# Side-chain swaps in an antibody Fv against a flavin reductase

Target, flavin reductase from Micromonospora (possibly a single domain): MSRASRPHLPMRPLWRCRRCGAEWPCQPARLALLVEYRADRTALLIYLSTLMAEAGEQLSQLNGHAAPERLTERFLSWARAR

Starting Fv, numbered sequentially along each chain: VH: QVQLQESGPGLVKPSETLSLTCTVSGFSIKDYDIHWVRQAPGKGLEWLGVIDYEGDAYYNTPFTSRLTISVDTSKNQFSLKLSSVTAADTAVYYCARSLALSLSHWGQGTLVTVSS VL: EIVLTQSPDFQSVTPKEKVTITCRASQSVGVDLHWYQQKPDQSPKLLIKHASTLQSGIPSRFSGSGSGTDFTLTINSLEAEDAATYYCQQSYDDPWTFGQGTKLEIK

The two are predicted to dock like this:
Amino acid sequence: MSRASRPHLPMRPLWRCRRCGAEWPCQPARLALLVEYRADRTALLIYLSTLMAEAGEQLSQLNGHAAPERLTERFLSWARAR
Amino acid sequence: QVQLQESGPGLVKPSETLSLTCTVSGFSIKDYDIHWVRQAPGKGLEWLGVIDYEGDAYYNTPFTSRLTISVDTSKNQFSLKLSSVTAADTAVYYCARSLALSLSHWGQGTLVTVSS
Amino acid sequence: EIVLTQSPDFQSVTPKEKVTITCRASQSVGVDLHWYQQKPDQSPKLLIKHASTLQSGIPSRFSGSGSGTDFTLTINSLEAEDAATYYCQQSYDDPWTFGQGTKLEIK
């Protein structure tokens, strides 16, 4: 069964990319989001912050209450650092 | 100008294969996925599947045995084939592109009627 | 498969009124919920992406809110041109699905 041509979407609750298997947001997902939101970086950061909160909760539940490390670096830093 | 344009025959006989083409322009096909969505007259929208530039496709479950989506990158064309059609396949068929999960640009749609 | 249920199915509304349309998902879709407007004989048009982000070129009277299973599209001062059918759509999980639609008509 082909899982081929999917947008680079997160596989919850592990938050790995369904297409490439890397931690989501993977590099292709980051580039797609930067392009889509090129005119409105504030909207991008709001969206990514919401995803970070969801991922933090889900990853914490998988890891016995331990807070995941470096979520800000994973979800936000690359969108700020242009 | 981002443009997507569906084309194909408007009438298809039952049991035959519906064949459509989506011709795109104004953007690099390497960066976007193309989705097919249909809408029966007076009804809602139904997602059929998606394909990328490399020809990797994913289909909605009811269509996995009948639907083929493909791409010809030299022509900037995406194609849909739906085999063994019935009256239930009568619909307006749309192609649309996505980048980050939303269907931001749509073609005008083409009506396909399945009738004897 | 994630089912999206919109409410109401149909609403007749007076210009300048506030209109609220809801979309309920059968399971959480996070914020991966989008809203489209479709006028008669036209293709759908993206209004709101990712629950609350207004698409470029869409009037500010449109807004979206919600996360998880409950989402709302709001038109704060309805104009005659807003008569259309509105659809929610989730991209959280495959297959992508649409709500059944909400038709707005002008009184």

All structures and binding outcomes here are predicted by a computational model, not measured.

## Step 1: H:D56N

Problem: H: and L: mark the binder's heavy and light chains, and target residues have no prefix. H:Asp56, in CDR-H2, rests against the target's Ser5. What happens when it becomes asparagine?

Solution: The variant scores level with the parent, meaning the best design so far, which stays in place. H:Asn56 keeps the contact and adds a backbone hydrogen bond with Ser5, while H:Tyr58 leaves Arg3. The negative charge here seems dispensable.

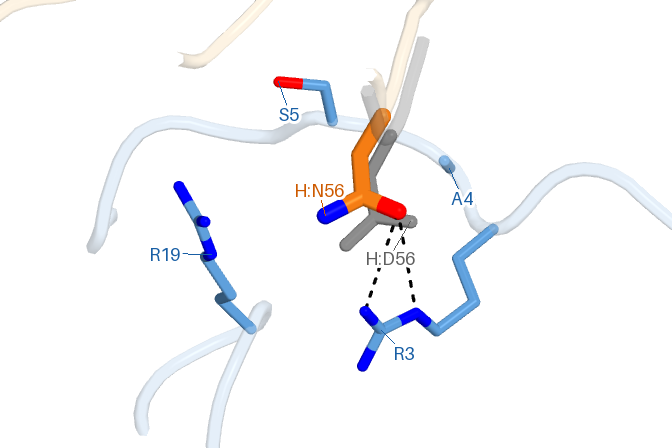
H:D56N, with the old side chain gray, the new one orange, and target residues Arg3, Ala4, Ser5 and Arg19 blue. Each close-up shows one of several predicted models, with close polar atoms joined by dashes; some don't hold up in repeat predictions, and the text doesn't count them.

## Step 2: H:A100H and H:S102R

Problem: In CDR-H3, H:Ala100 touches Leu33 and Glu36, with a backbone hydrogen bond to the latter. H:Ser102 also hydrogen-bonds to Glu36. How do histidine and arginine fare in their places?

Solution: Predicted binding is about the same, so the parent stays. H:Arg102 forms a salt bridge with Glu36, but H:His100 retains only Leu33, and H:Tyr58 loses Arg3. Gains and losses may cancel.

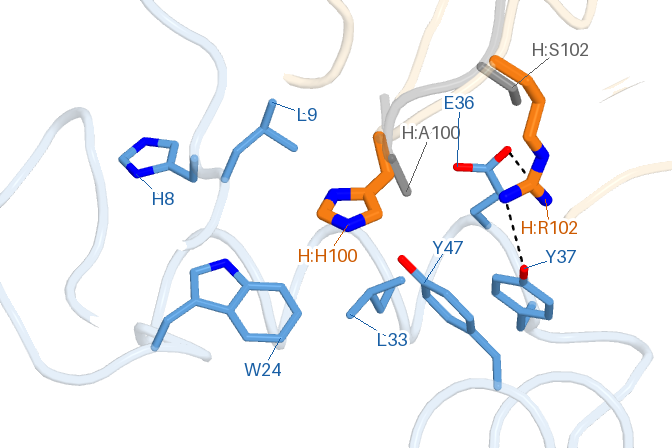
H:A100H and H:S102R, with target residues including Leu33, Glu36 and Tyr37.

## Step 3: L:S91T

Problem: L:Ser91, in CDR-L3, only grazes Leu9. Does threonine's extra methyl group matter?

Solution: The swap is predicted to improve binding and is carried forward. L:Thr91 still just brushes Leu9, and L:Asp94 loses its packing against Arg6, so the contacts do not explain the gain.

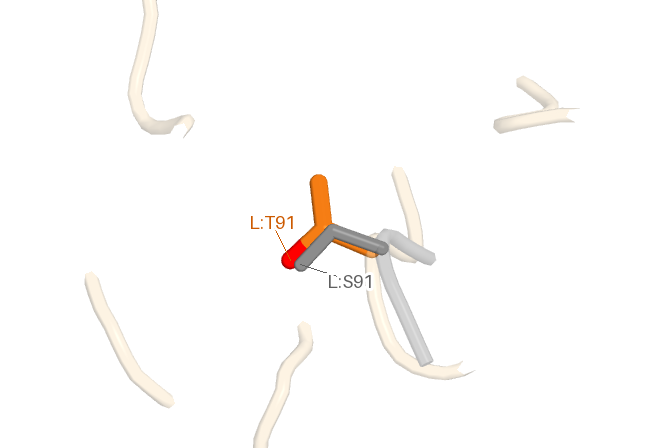
L:S91T, with no target residue near enough to be drawn.

## Step 4: L:V31L

Problem: L:Val31, in CDR-L1, sits against Tyr47 and Thr50 on a target helix. What does the longer leucine do?

Solution: It scores below the parent and is dropped. L:Leu31 meets the same partners, while H:Asp56 reaches Arg3 and L:Lys49 gains a hydrogen bond to the Glu36 backbone. These additions do not account for the decline, though compact valine may simply fit the helix better.

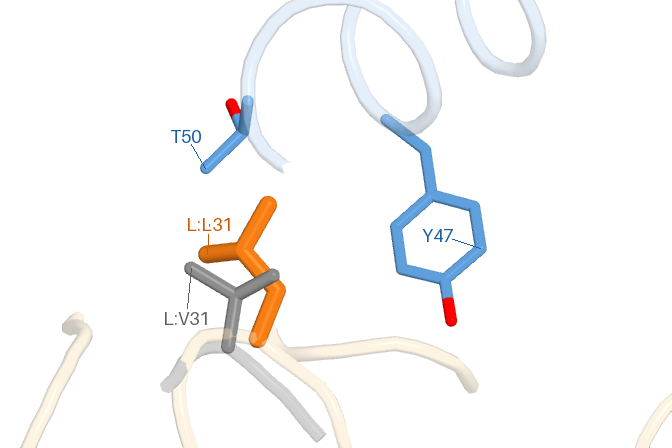
L:V31L beside the target's Tyr47 and Thr50.

## Step 5: L:G30S

Problem: L:Gly30, in CDR-L1, makes no lasting contact with the target. What comes of placing serine there?

Solution: The variant scores about even, and the parent is retained. L:Ser30 hydrogen-bonds to Arg12 and Glu54, but L:Tyr92 loses its hydrogen bonds to those same residues. Elsewhere, L:Lys49 bonds to the Glu36 backbone and H:Val50 leaves Pro7. One hydroxyl appears to take over from another for little net benefit.

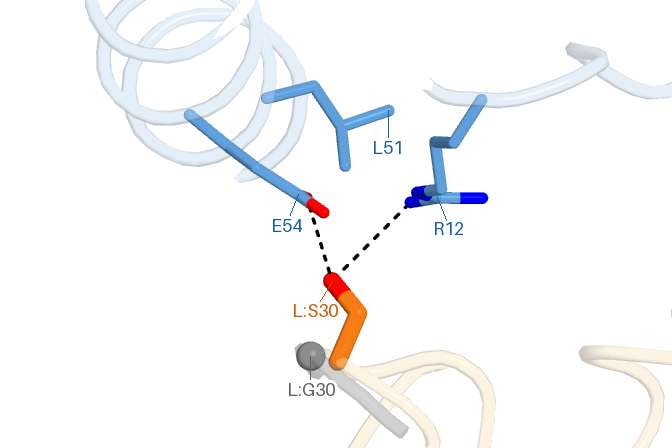
L:G30S with the target's Arg12, Leu51 and Glu54.

## Step 6: L:Y92W

Problem: L:Tyr92, in CDR-L3, lies against Arg12 and hydrogen-bonds to it and to Glu54. How does tryptophan compare?

Solution: The swap is predicted to impair binding severely and is discarded. The model cannot place this binder reliably, so its contacts are unknown. Since the tyrosine's hydrogen bonds were replaceable in step 5, the trouble may be tryptophan's bulk, or losing the hydroxyl with nothing to stand in for it.

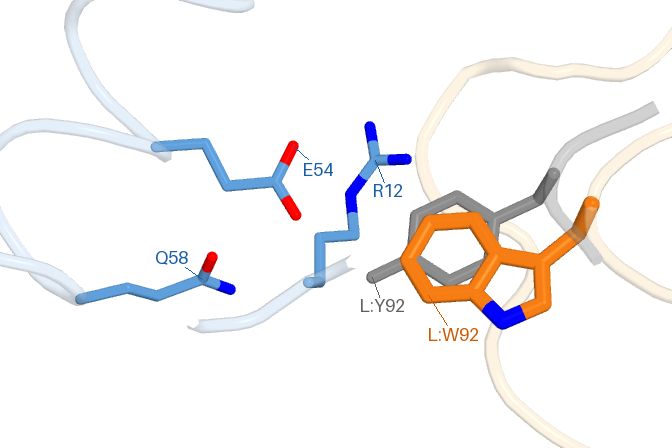
L:Y92W with the target's Arg12, Glu54 and Gln58.

## Step 7: H:G55S

Problem: H:Gly55, in CDR-H2, has no consistent partner on the target. How does the complex respond to serine?

Solution: Serine is predicted to destabilize the complex, so glycine stays. H:Ser55 finds no partner either, and H:Val50 loses touch with Pro7. Glycine allows backbone angles that other residues resist, and this loop may need that freedom.

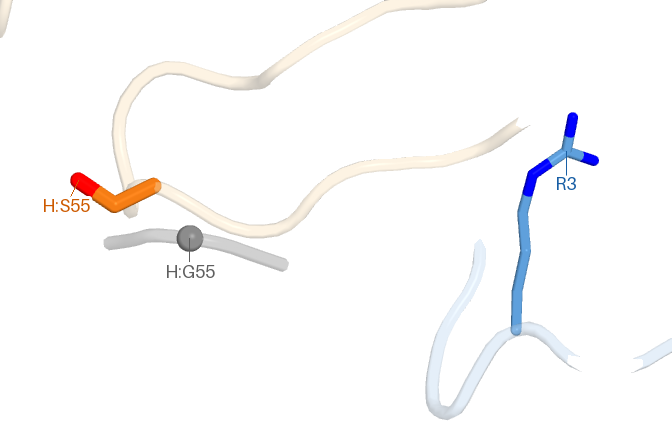
H:G55S with the target's Arg3.

## Step 8: L:D32E

Problem: L:Asp32, in CDR-L1, forms a salt bridge with Arg12 and a hydrogen bond with Tyr47. What follows when glutamate lengthens the acid by one methylene?

Solution: The variant scores above the parent and replaces it. L:Glu32 gives up the salt bridge but keeps the hydrogen bond and now leans against Tyr47. A closer fit to this aromatic residue may be worth more than the charge pair.

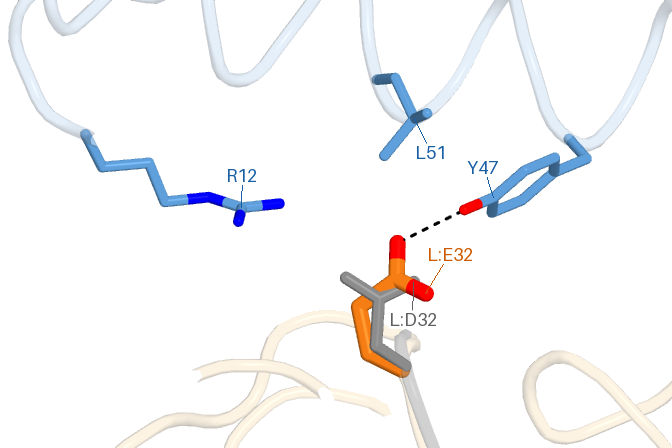
L:D32E with the target's Arg12, Tyr47 and Leu51.

## Step 9: H:D33T

Problem: H:Asp33, in CDR-H1, makes glancing contact with Pro7 and Arg19. What is the effect of threonine?

Solution: It is predicted to impair binding and is not kept. H:Thr33 skims Pro7 but no longer reaches Arg19. The aspartate probably offers a useful attraction to that arginine even without a steady salt bridge.

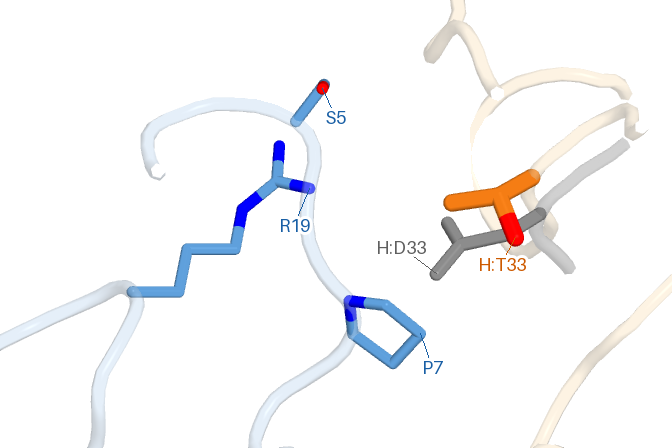
H:D33T with the target's Ser5, Pro7 and Arg19.

## Step 10: L:T53I

Problem: L:Thr53, in CDR-L2, lightly brushes Tyr37 and Ala43. Does hydrophobic isoleucine change anything?

Solution: Predicted binding holds steady, and the parent stands. L:Ile53 settles against both residues, while L:Tyr92 loses its hydrogen bond to Arg12. That loss may offset the added packing.

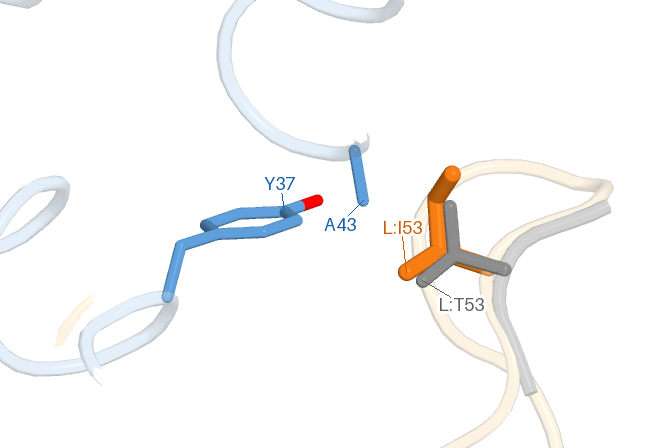
L:T53I beside the target's Tyr37 and Ala43.

## Step 11: L:S52I

Problem: L:Ser52, also in CDR-L2, has no regular contact with the target. What does isoleucine do here?

Solution: It is predicted to stabilize the complex and joins the parent. L:Ile52 just reaches Ile46 on a target helix. It may shield a little hydrophobic surface from water, although so faint a contact is thin evidence.

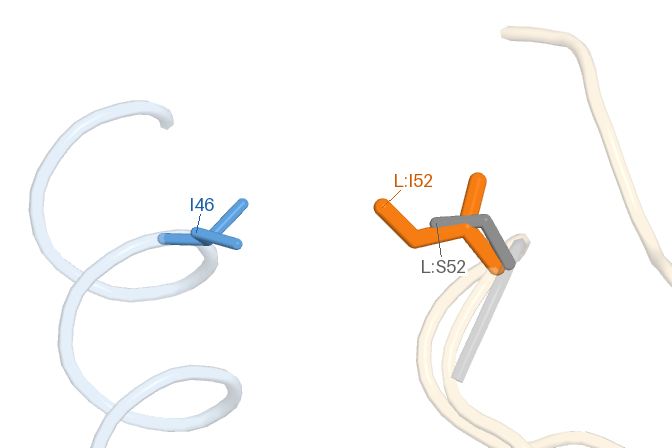
L:S52I with the target's Ile46.

## Step 12: H:A100L and L:G30S

Problem: In the current parent, H:Ala100 rests on Glu36, and L:Gly30 still lacks a partner. What happens with leucine at the first position and serine at the second?

Solution: The pair scores above the parent, and both swaps are kept. H:Leu100 trades Glu36 for Ala32 and Leu33, and L:Ser30 hydrogen-bonds to Glu54. Meanwhile, H:Tyr58 loosens from Arg6 and L:Trp96 from Leu9. Leucine plausibly suits that nonpolar stretch of helix. The serine alone was neutral in step 5, but on a different parent, so the credit cannot be firmly assigned.

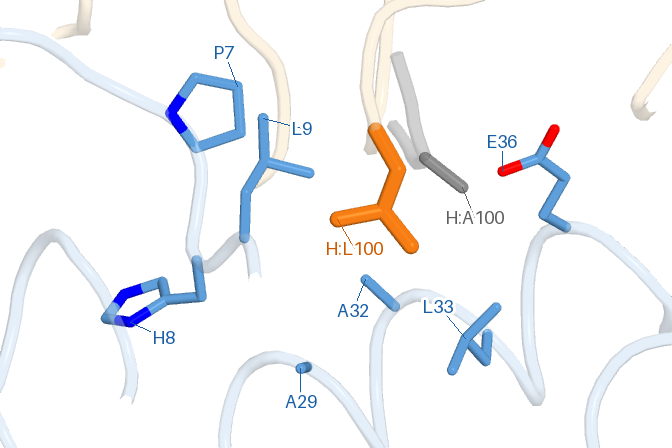
H:A100L with target residues including Ala29, Ala32, Leu33 and Glu36.

## Step 13: H:A57T and L:H50F

Problem: H:Ala57, in CDR-H2, scarcely meets Ser5. L:His50, in CDR-L2, lies against Tyr37 and Tyr47 and hydrogen-bonds to Tyr37. How do threonine and phenylalanine, respectively, fare?

Solution: The variant scores far below the parent and is set aside. No trustworthy structure emerges from which to read contacts. Phenylalanine cannot make histidine's side-chain hydrogen bond, a plausible cause, but neither swap is tested alone.

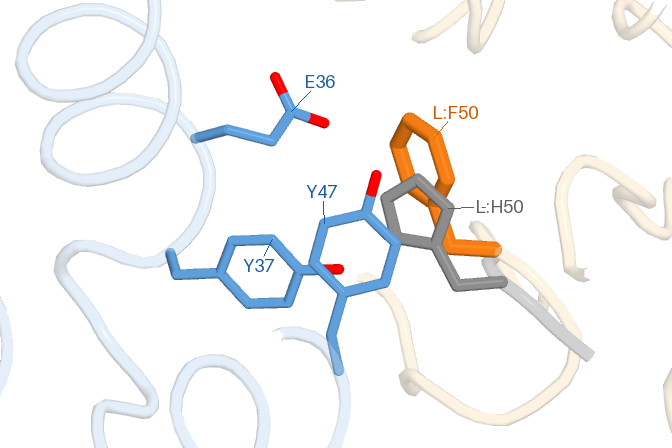
L:H50F with the target's Glu36, Tyr37 and Tyr47.

## Step 14: H:D52S

Problem: H:Asp52, in CDR-H2, forms a salt bridge with Arg19. What happens when uncharged serine takes its place?

Solution: The prediction hardly moves, and the parent keeps its aspartate. H:Ser52 has only marginal contact with Arg19. This salt bridge seems to add little, perhaps because water competes for both charges.

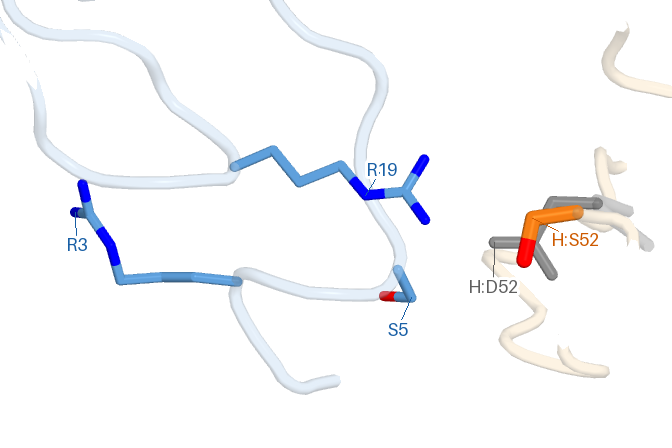
H:D52S with the target's Arg3, Ser5 and Arg19.

## Step 15: H:L101S

Problem: H:Leu101, in CDR-H3, presses against Pro7 and Leu9 in a target loop. How does small, polar serine compare?

Solution: The swap is predicted to improve binding and is adopted. H:Ser101 merely grazes Leu9, but H:Asp33 gains a salt bridge with Arg19, H:Asp52 packs against that arginine, and H:Leu100 reaches His8. Removing bulk may let the target's loops settle closer to the heavy chain.

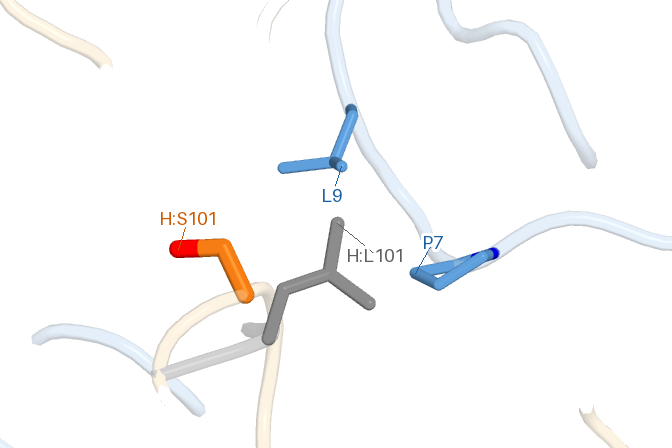
H:L101S beside the target's Pro7 and Leu9.

## Step 16: H:V50S

Problem: H:Val50, in CDR-H2, now makes only faint contact with Ser5. What does serine do in its place?

Solution: It scores on a par with the parent and is not taken up. H:Ser50 brushes Arg6. Arg19 loses its salt bridge with H:Asp33 and its packing with H:Asp52, and the backbone hydrogen bond between H:Asp56 and Ser5 disappears. These losses leave the even outcome unexplained.

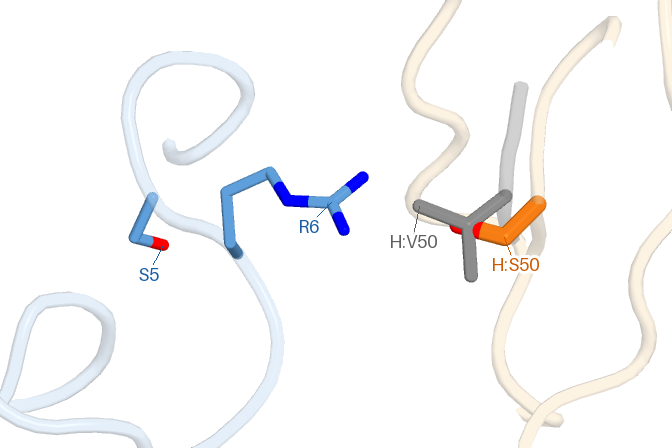
H:V50S with the target's Ser5 and Arg6.

## Step 17: H:Y58N

Problem: H:Tyr58, in CDR-H2, skims the target loop from Arg3 to Arg6. What follows when asparagine replaces it?

Solution: Predicted binding is essentially unchanged, so the parent remains. H:Asn58 rests against Ser5, which may be worth about as much as the ring's loose contacts.

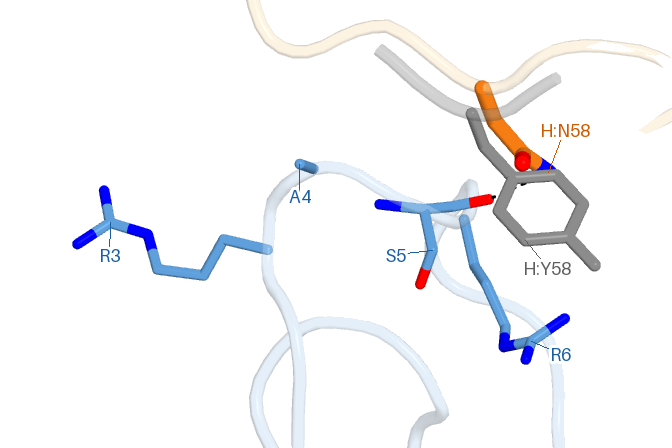
H:Y58N with the target's Arg3, Ala4, Ser5 and Arg6.

## Step 18: H:Y58S

Problem: H:Tyr58 has the same light contact with Arg3 through Arg6. What about the still smaller serine?

Solution: This variant also scores level with the parent, which is kept. H:Ser58 grazes Ala4 and Ser5, and L:Asp94 loses its packing against Arg6. Together with step 17, this suggests that the ring contributes little.

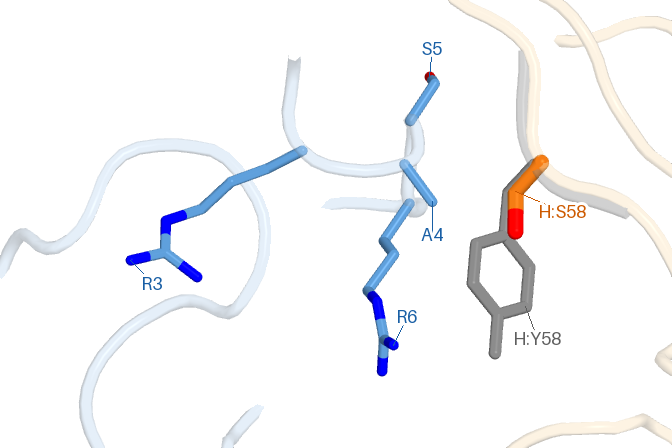
H:Y58S beside target residues Arg3 to Arg6.

## The best design

The parent established in step 15 ranks highest and scores far above the starting design. It carries H:A100L, H:L101S, L:G30S, L:D32E, L:S52I and L:S91T, and its interface is predicted with confidence.

Final Fv: VH: QVQLQESGPGLVKPSETLSLTCTVSGFSIKDYDIHWVRQAPGKGLEWLGVIDYEGDAYYNTPFTSRLTISVDTSKNQFSLKLSSVTAADTAVYYCARSLLSSLSHWGQGTLVTVSS VL: EIVLTQSPDFQSVTPKEKVTITCRASQSVSVELHWYQQKPDQSPKLLIKHAITLQSGIPSRFSGSGSGTDFTLTINSLEAEDAATYYCQQTYDDPWTFGQGTKLEIK

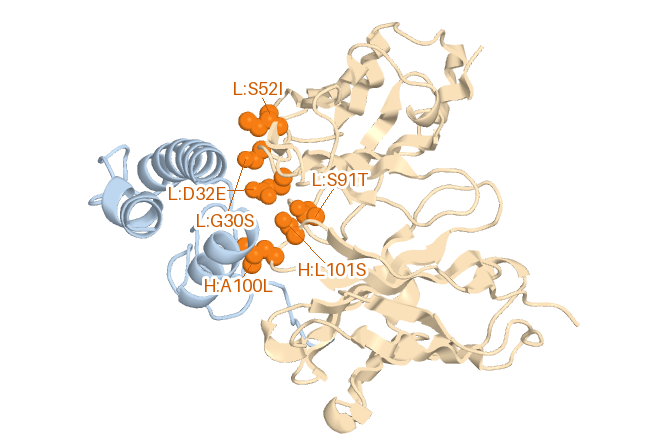
The whole final complex, with the target pale blue, the binder pale orange, and side chains that differ from the start as orange spheres.

## What this target wants from a binder

On the target's helices, the predictions favor close packing supported by polar bonds. H:Leu99 and H:Leu100 cover the nonpolar patch of Ala29, Ala32, Leu33 and Val35, while the hydroxyl of H:Ser102 and the positive charge of framework residue L:Lys49 hold Glu36. Around Tyr37 and Tyr47, the preferred set is compact L:Val31, the longer acid L:Glu32 and the hydrogen-bonding ring of L:His50. Hydrophobic L:Ile52 is favored near Ile46, and L:Ser30 offers a hydroxyl to Glu54.

Along the target's loops, the modelled interface matches arginines with acids: H:Asp33 and H:Asp52 face Arg19, L:Asp93 faces Arg18, and L:Asp94 reaches Arg6 and Arg18. Of the acids at Arg19, H:Asp33 appears to matter more. The predictions also favor L:Tyr92 against Arg12, small H:Ser101 near Leu9 and, for unclear reasons, L:Thr91. H:Val50, H:Asp52, H:Asp56, H:Tyr58 and L:Thr53 tolerate the swaps tried.

The predictions argue against lengthening L:Val31 to leucine, replacing H:Gly55 with serine, or trading H:Asp33 for threonine. They weigh most heavily against L:Y92W and the combination of H:A57T with L:H50F.